Q: What is the target, and where does the binder sit?

A: The target is TsaE, a tRNA threonylcarbamoyladenosine biosynthesis protein from Actinomycetes. Its site spans helices and loops, mixing hydrophobic side chains with many aspartates. The structures here are computed, so every effect on binding is a prediction, not a measurement.

Q: Here is the target sequence: MKRRLETAADTQALGEEIGRTLRAGDVVILDGPLGAGKTTFTQGLARGLQVKGKITSPTFVIAREHRSLVGGPPLIHIDAYRLLDQEGDPFGALDSLDLDSEIDDAVLVAEWGGGLVERIADRHLHVTFDRETAVQEDPTSEARYITWEWVD

And here is the starting minibinder, 94 residues long: SNPPPTEKERRVIRMAALLDEIVERVKILAGGSEKGRRKGEKLEKLNEEYKEEIEELVEELKNAPAAERPKIVKEIQKVLKEFKKESKKIVAAN

Predicted structure:
Amino acid sequence: MKRRLETAADTQALGEEIGRTLRAGDVVILDGPLGAGKTTFTQGLARGLQVKGKITSPTFVIAREHRSLVGGPPLIHIDAYRLLDQEGDPFGALDSLDLDSEIDDAVLVAEWGGGLVERIADRHLHVTFDRETAVQEDPTSEARYITWEWVD
Amino acid sequence: SNPPPTEKERRVIRMAALLDEIVERVKILAGGSEKGRRKGEKLEKLNEEYKEEIEELVEELKNAPAAERPKIVKEIQKVLKEFKKESKKIVAAN
Repeated sequence: MKRRLETAADTQALGEEIGRTLRAGDVVILDGPLGAGKTTFTQGLARGLQVKGKITSPTFVIAREHRSLVGGPPLIHIDAYRLLDQEGDPFGALDSLDLDSEIDDAVLVAEWGGGLVERIADRHLHVTFDRETAVQEDPTSEARYITWEWVD
Repeated sequence: SNPPPTEKERRVIRMAALLDEIVERVKILAGGSEKGRRKGEKLEKLNEEYKEEIEELVEELKNAPAAERPKIVKEIQKVLKEFKKESKKIVAAN
């Protein structure tokens, strides 16, 4: 699936639409550069899942958990860059096994999977954020192309 | 026959299967110097020792009845944490 999104509000609306379809155990991998709209999209996912709490970049923690307001699955929001940077260690992917029993009961969203988070689940939703195509079409554009597909 | 593994059990099995790639990334961070090469050799030896134990536990998990599986999952997680700890010591050595 692919869509051209003109504004941050449109990005959130797509995130919300997709979030309403996600179930416990689903893994979402966001692929795109910094500033491409990954956190904005995740704010939308959180609304679609109806979880509580403010969605911000997880720069100081490996993961943040956002509990459901309606008895649905929680959202676990991670940034796999933390798992591979100089302050962390390359074994950060192993730390996902320490995120309590809730990974199996949650929707996991990773703002970068590092090629490791993608391979832990049976399948994942791969979401690609493309700023370049819209800029090439119109240099003044702030639009994004977002592609999403299930990968088994 | 035993029920199929839960998603948590499959995740643990898959994490165990990624150990070689995790070690390759750790070797890259250790660097290409002679000191880094020696660290890489120690990491490879450590990986072979831990991988043998983990593979045995994964086989045990796959063949276990559902009631036994949580204990085996915890043991695999413990061995992976020990492997992580020992690998960090090798990387951090002066």

Taking the best design so far as the baseline, how does the replacement L18M fare?

A: It scores above the start and is kept. In binder helix 1, Leu18 touches target Arg119, while Met18 also reaches Leu116 and Ile120. Methionine's flexibility may help, though the whole pose shifts too.

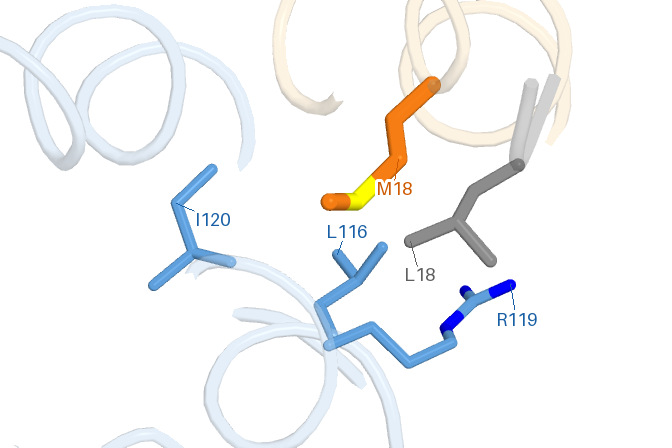
L18M beside target Leu116, Arg119 and Ile120, with the old side chain gray, the new one orange and target residues blue. Only one of the repeated predictions is pictured each time, with dashes for its possible hydrogen bonds; the text goes by what most predictions agree on, which may be fewer bonds.

Q: What about K88A, in helix 3?

A: That scores below the baseline. Binder Lys88 lies against target Phe91 and Leu94 and forms a salt bridge with Asp95. Alanine only grazes Phe91, and the binder shifts. Lysine's long carbon chain and charged tip seem to suit this mixed patch.

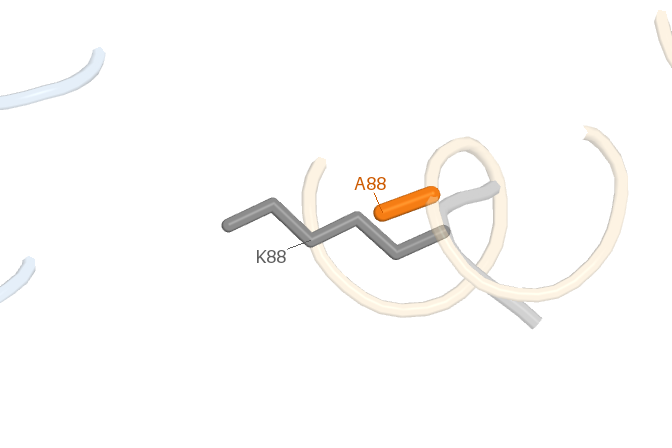
K88A, with the old binder laid onto the new pose.

Q: And M15S with L80F?

A: The pair scores below the baseline. Binder Met15 rests on target Ser96, Leu97, Leu99 and Asp100, whereas serine only brushes Leu97 and Asp100. Binder position 80 makes little contact either way. Lost methionine packing is a plausible cause, but neither replacement is isolated.

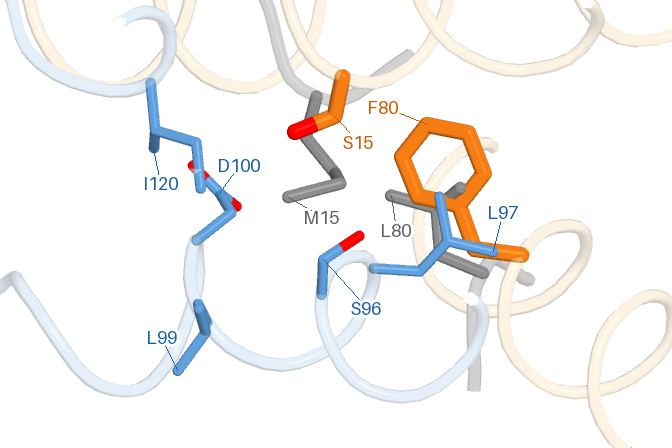
M15S and L80F with target Ser96, Leu97, Leu99 and Asp100.

Q: How do R25Y and A30L do together?

A: They score above the baseline, and both carry forward. Binder Arg25 touches target Leu84 and Leu116 and hydrogen-bonds to the Gly114 backbone, but sits near the like charge of Arg119. Tyrosine leans on target Leu83 instead, while binder Leu30 just reaches target Pro90, where alanine has no lasting contact. Either change could be responsible.

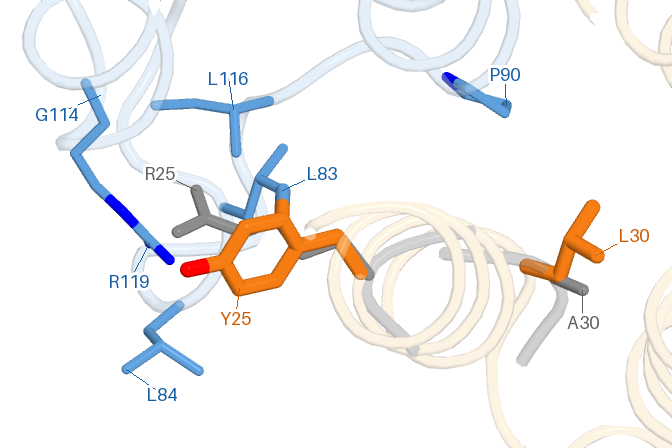
R25Y and A30L among target Leu83, Leu84, Pro90, Gly114, Leu116 and Arg119.

Q: What happens with M18L now?

A: It scores about level, so Met18 stays. Both side chains contact target Leu116 and Arg119, and leucine adds Ile120. Here either hydrophobic residue appears to serve.

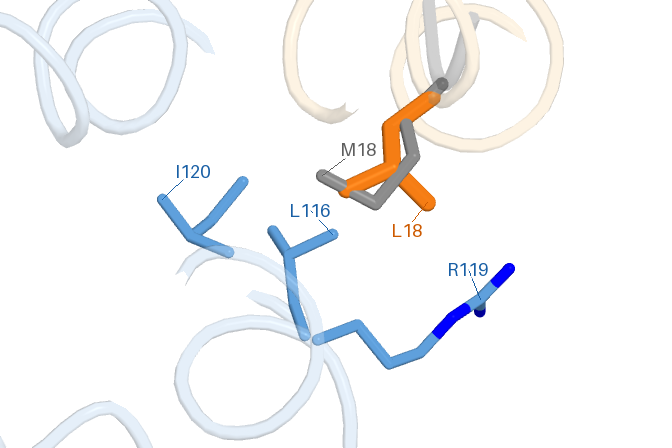
M18L beside target Leu116, Arg119 and Ile120.

Q: What of E7R with R10Y?

A: This trial scores far below the baseline. Binder Glu7 sits near the like charge of target Asp122, with which binder Arg10 forms a salt bridge. Tyrosine cannot supply that positive charge, which may matter, but the variant has no reliable pose to interpret.

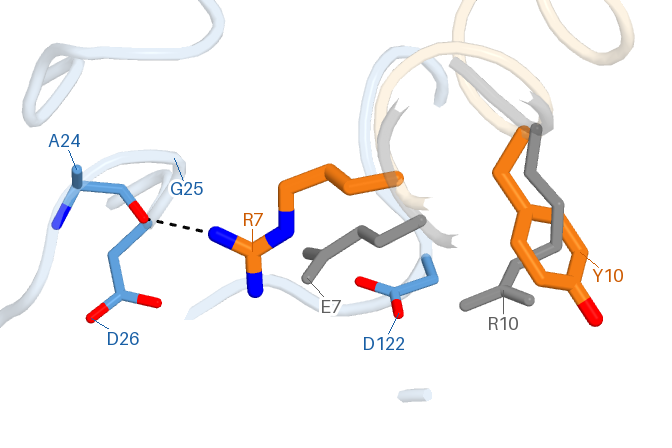
E7R and R10Y near target Ala24, Gly25, Asp26 and Asp122.

Q: And Q77R?

A: It scores above the baseline and is kept. In binder helix 3, Gln77 hydrogen-bonds to target Asp100 and touches Ser101. Arginine keeps the Ser101 contact and forms salt bridges with Asp100 and Asp104, so a long, positive side chain likely suits this acidic stretch.

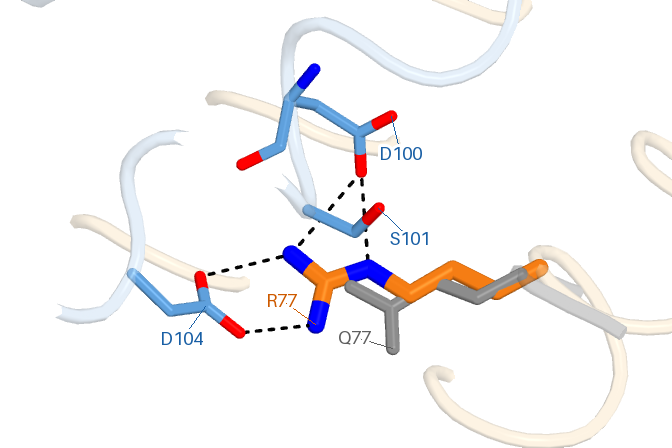
Q77R with target Asp100, Ser101 and Asp104.

Q: Where does R14I with Y25F land?

A: Far below the baseline. Binder Arg14 pairs with target Asp122 and hydrogen-bonds to the Ile120 backbone, while binder Tyr25 now bonds to the target backbone from Arg82 to Asp85. Neither new side chain can make those polar contacts. Either loss could count, and the variant cannot be placed with confidence.

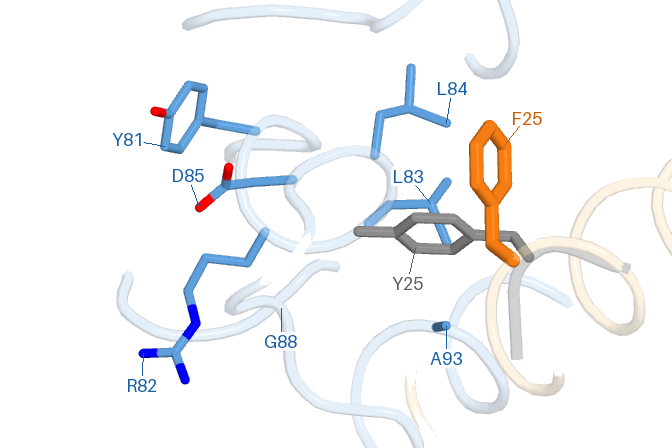
Y25F laid onto the earlier design's pose, near target Arg82, Leu83, Leu84 and Asp85.

Q: How about R14A with M18R?

A: These also score far below the baseline, with no dependable pose. Alanine removes the binder's charge facing target Asp122. Arginine puts a charge where binder Met18 nestles against target Leu116, Arg119 and Ile120, possibly repelling Arg119. The two effects cannot be separated.

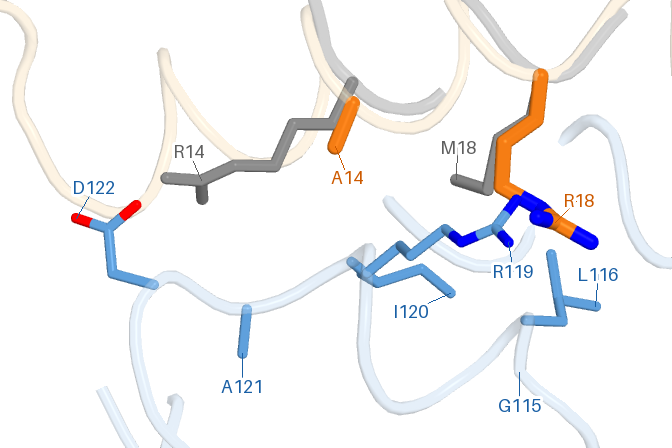
R14A and M18R by target Leu116, Arg119, Ile120 and Asp122.

Q: What does R11T do alone?

A: It scores far below the baseline and leaves the pose uncertain. Binder Arg11 forms a salt bridge with target Asp104, hydrogen-bonds to the Asp100 backbone, and lies along Ile103, Ile120 and Ala121. Short, uncharged threonine probably cannot cover those roles.

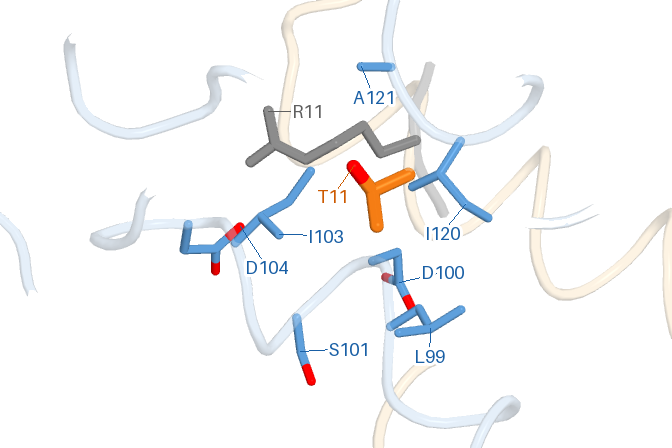
R11T laid onto the earlier design's pose, near target Asp100, Ile103, Asp104, Ile120 and Ala121.

Q: And S87A?

A: The two designs score about the same, so binder Ser87 remains. Serine and alanine both touch target Leu94, suggesting that the hydroxyl adds little.

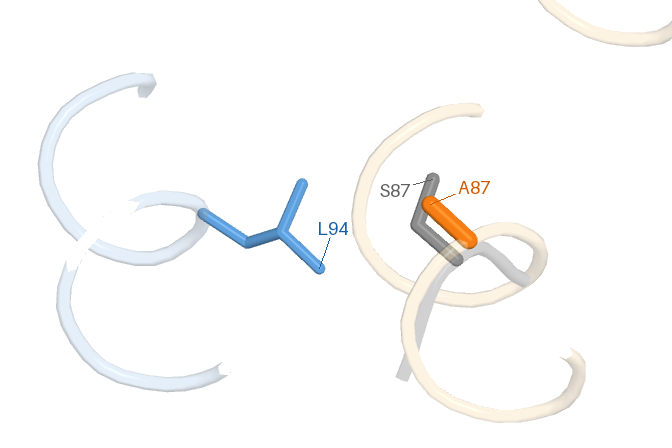
S87A beside target Leu94.

Q: What comes of pairing M18L with Y25R?

A: Together they score above the baseline, and both are kept. Of methionine's three target partners, binder Leu18 retains only Leu116. Binder Arg25 trades tyrosine's contacts around target Leu83 for the Gly114 backbone and Leu116, again near Arg119, while binder Leu30 settles against target Pro90. Since M18L is neutral on an earlier baseline, arginine may be the contributor, though the contacts do not clearly explain the gain.

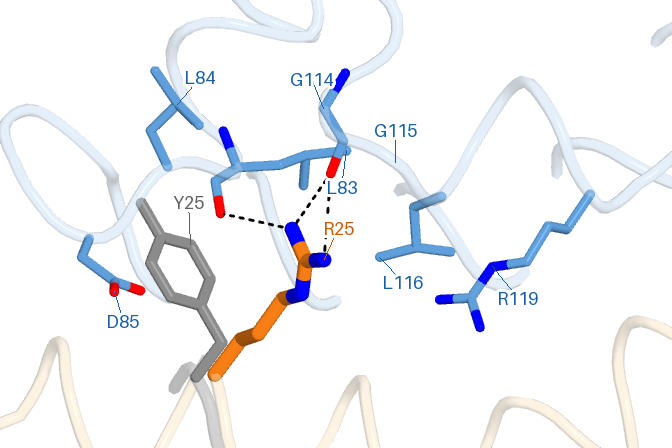
Y25R among target Leu83, Leu84, Asp85, Gly114, Leu116 and Arg119.

Q: How does E7R fare alongside R25Y?

A: That combination scores far below the baseline. Binder Glu7 now has a salt bridge with target Arg23. Arginine loses it, bonding to the target's Gly25 backbone and approaching the like charge of Arg123. Binder Tyr25 leaves target Gly114 and Leu116 for Leu83, Leu84, Asp85 and Ala93. Earlier baselines tolerate that tyrosine, so the charge reversal is the likelier cause.

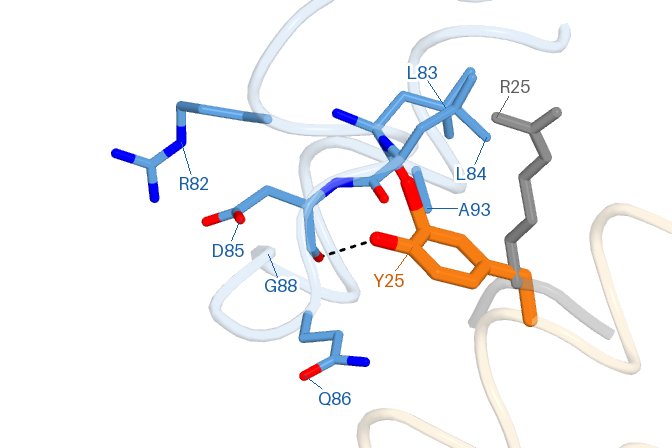
R25Y with target Leu83, Leu84, Asp85 and Ala93.

Q: And E7R with S87A?

A: It scores below the baseline. Binder Arg7 gives up the salt bridge with target Arg23 for contacts with Ala24 and Gly25, while binder Ala87 still touches target Leu94. With S87A neutral earlier, suspicion again falls on E7R.

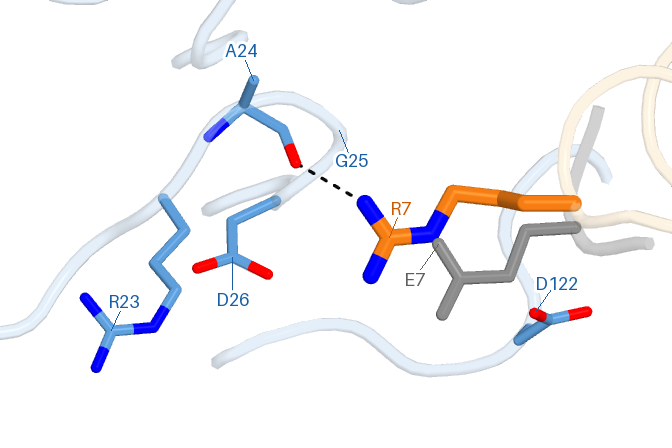
E7R near target Arg23, Ala24, Gly25 and Asp122.

Q: What about V26I with K88R?

A: This pair scores below the baseline. Binder Ile26 keeps valine's contact with target Leu94 and adds Ala93. Binder Arg88, like lysine, meets target Phe91, Leu94 and Asp95. The contacts leave the drop unexplained.

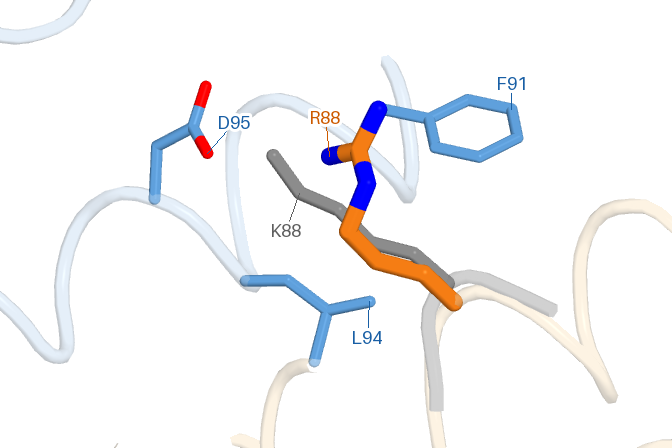
K88R beside target Phe91, Leu94 and Asp95.

Q: Which design is best overall?

A: The one from the M18L and Y25R trial, which scores far above the start and has a confidently predicted interface. Positions 18 and 25 are back to their starting residues, so it differs only by A30L and Q77R.

Its sequence is: SNPPPTEKERRVIRMAALLDEIVERVKILLGGSEKGRRKGEKLEKLNEEYKEEIEELVEELKNAPAAERPKIVKEIRKVLKEFKKESKKIVAAN

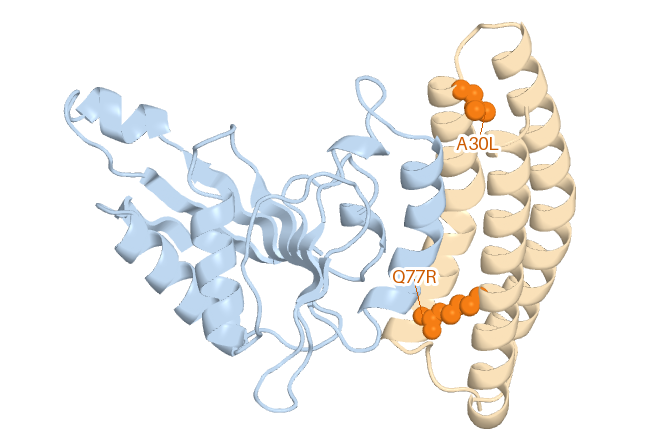
The final complex, with the target pale blue, the binder pale orange, and binder Leu30 and Arg77 as orange spheres.

Q: So what does this target want from a binder?

A: The predictions favor long, positive side chains facing its aspartates: binder Arg11 at target Asp104, Arg77 at Asp100 and Asp104, and Lys88 at Asp95. Binder Arg10 and Arg14 probably do the same for target Asp122, though that evidence comes from paired replacements.

They also favor hydrophobic cover, with binder Met15 on target Leu97 and Leu99, leucine or methionine at 18 on Leu116, and Leu30 on Pro90. Binder position 25 accepts tyrosine but leans toward arginine in the final setting, and 87 takes serine or alanine.

They argue against shortening binder Arg11 or Lys88 and, less certainly, against shrinking Met15, reversing the charge of Glu7, or putting a charge at 18.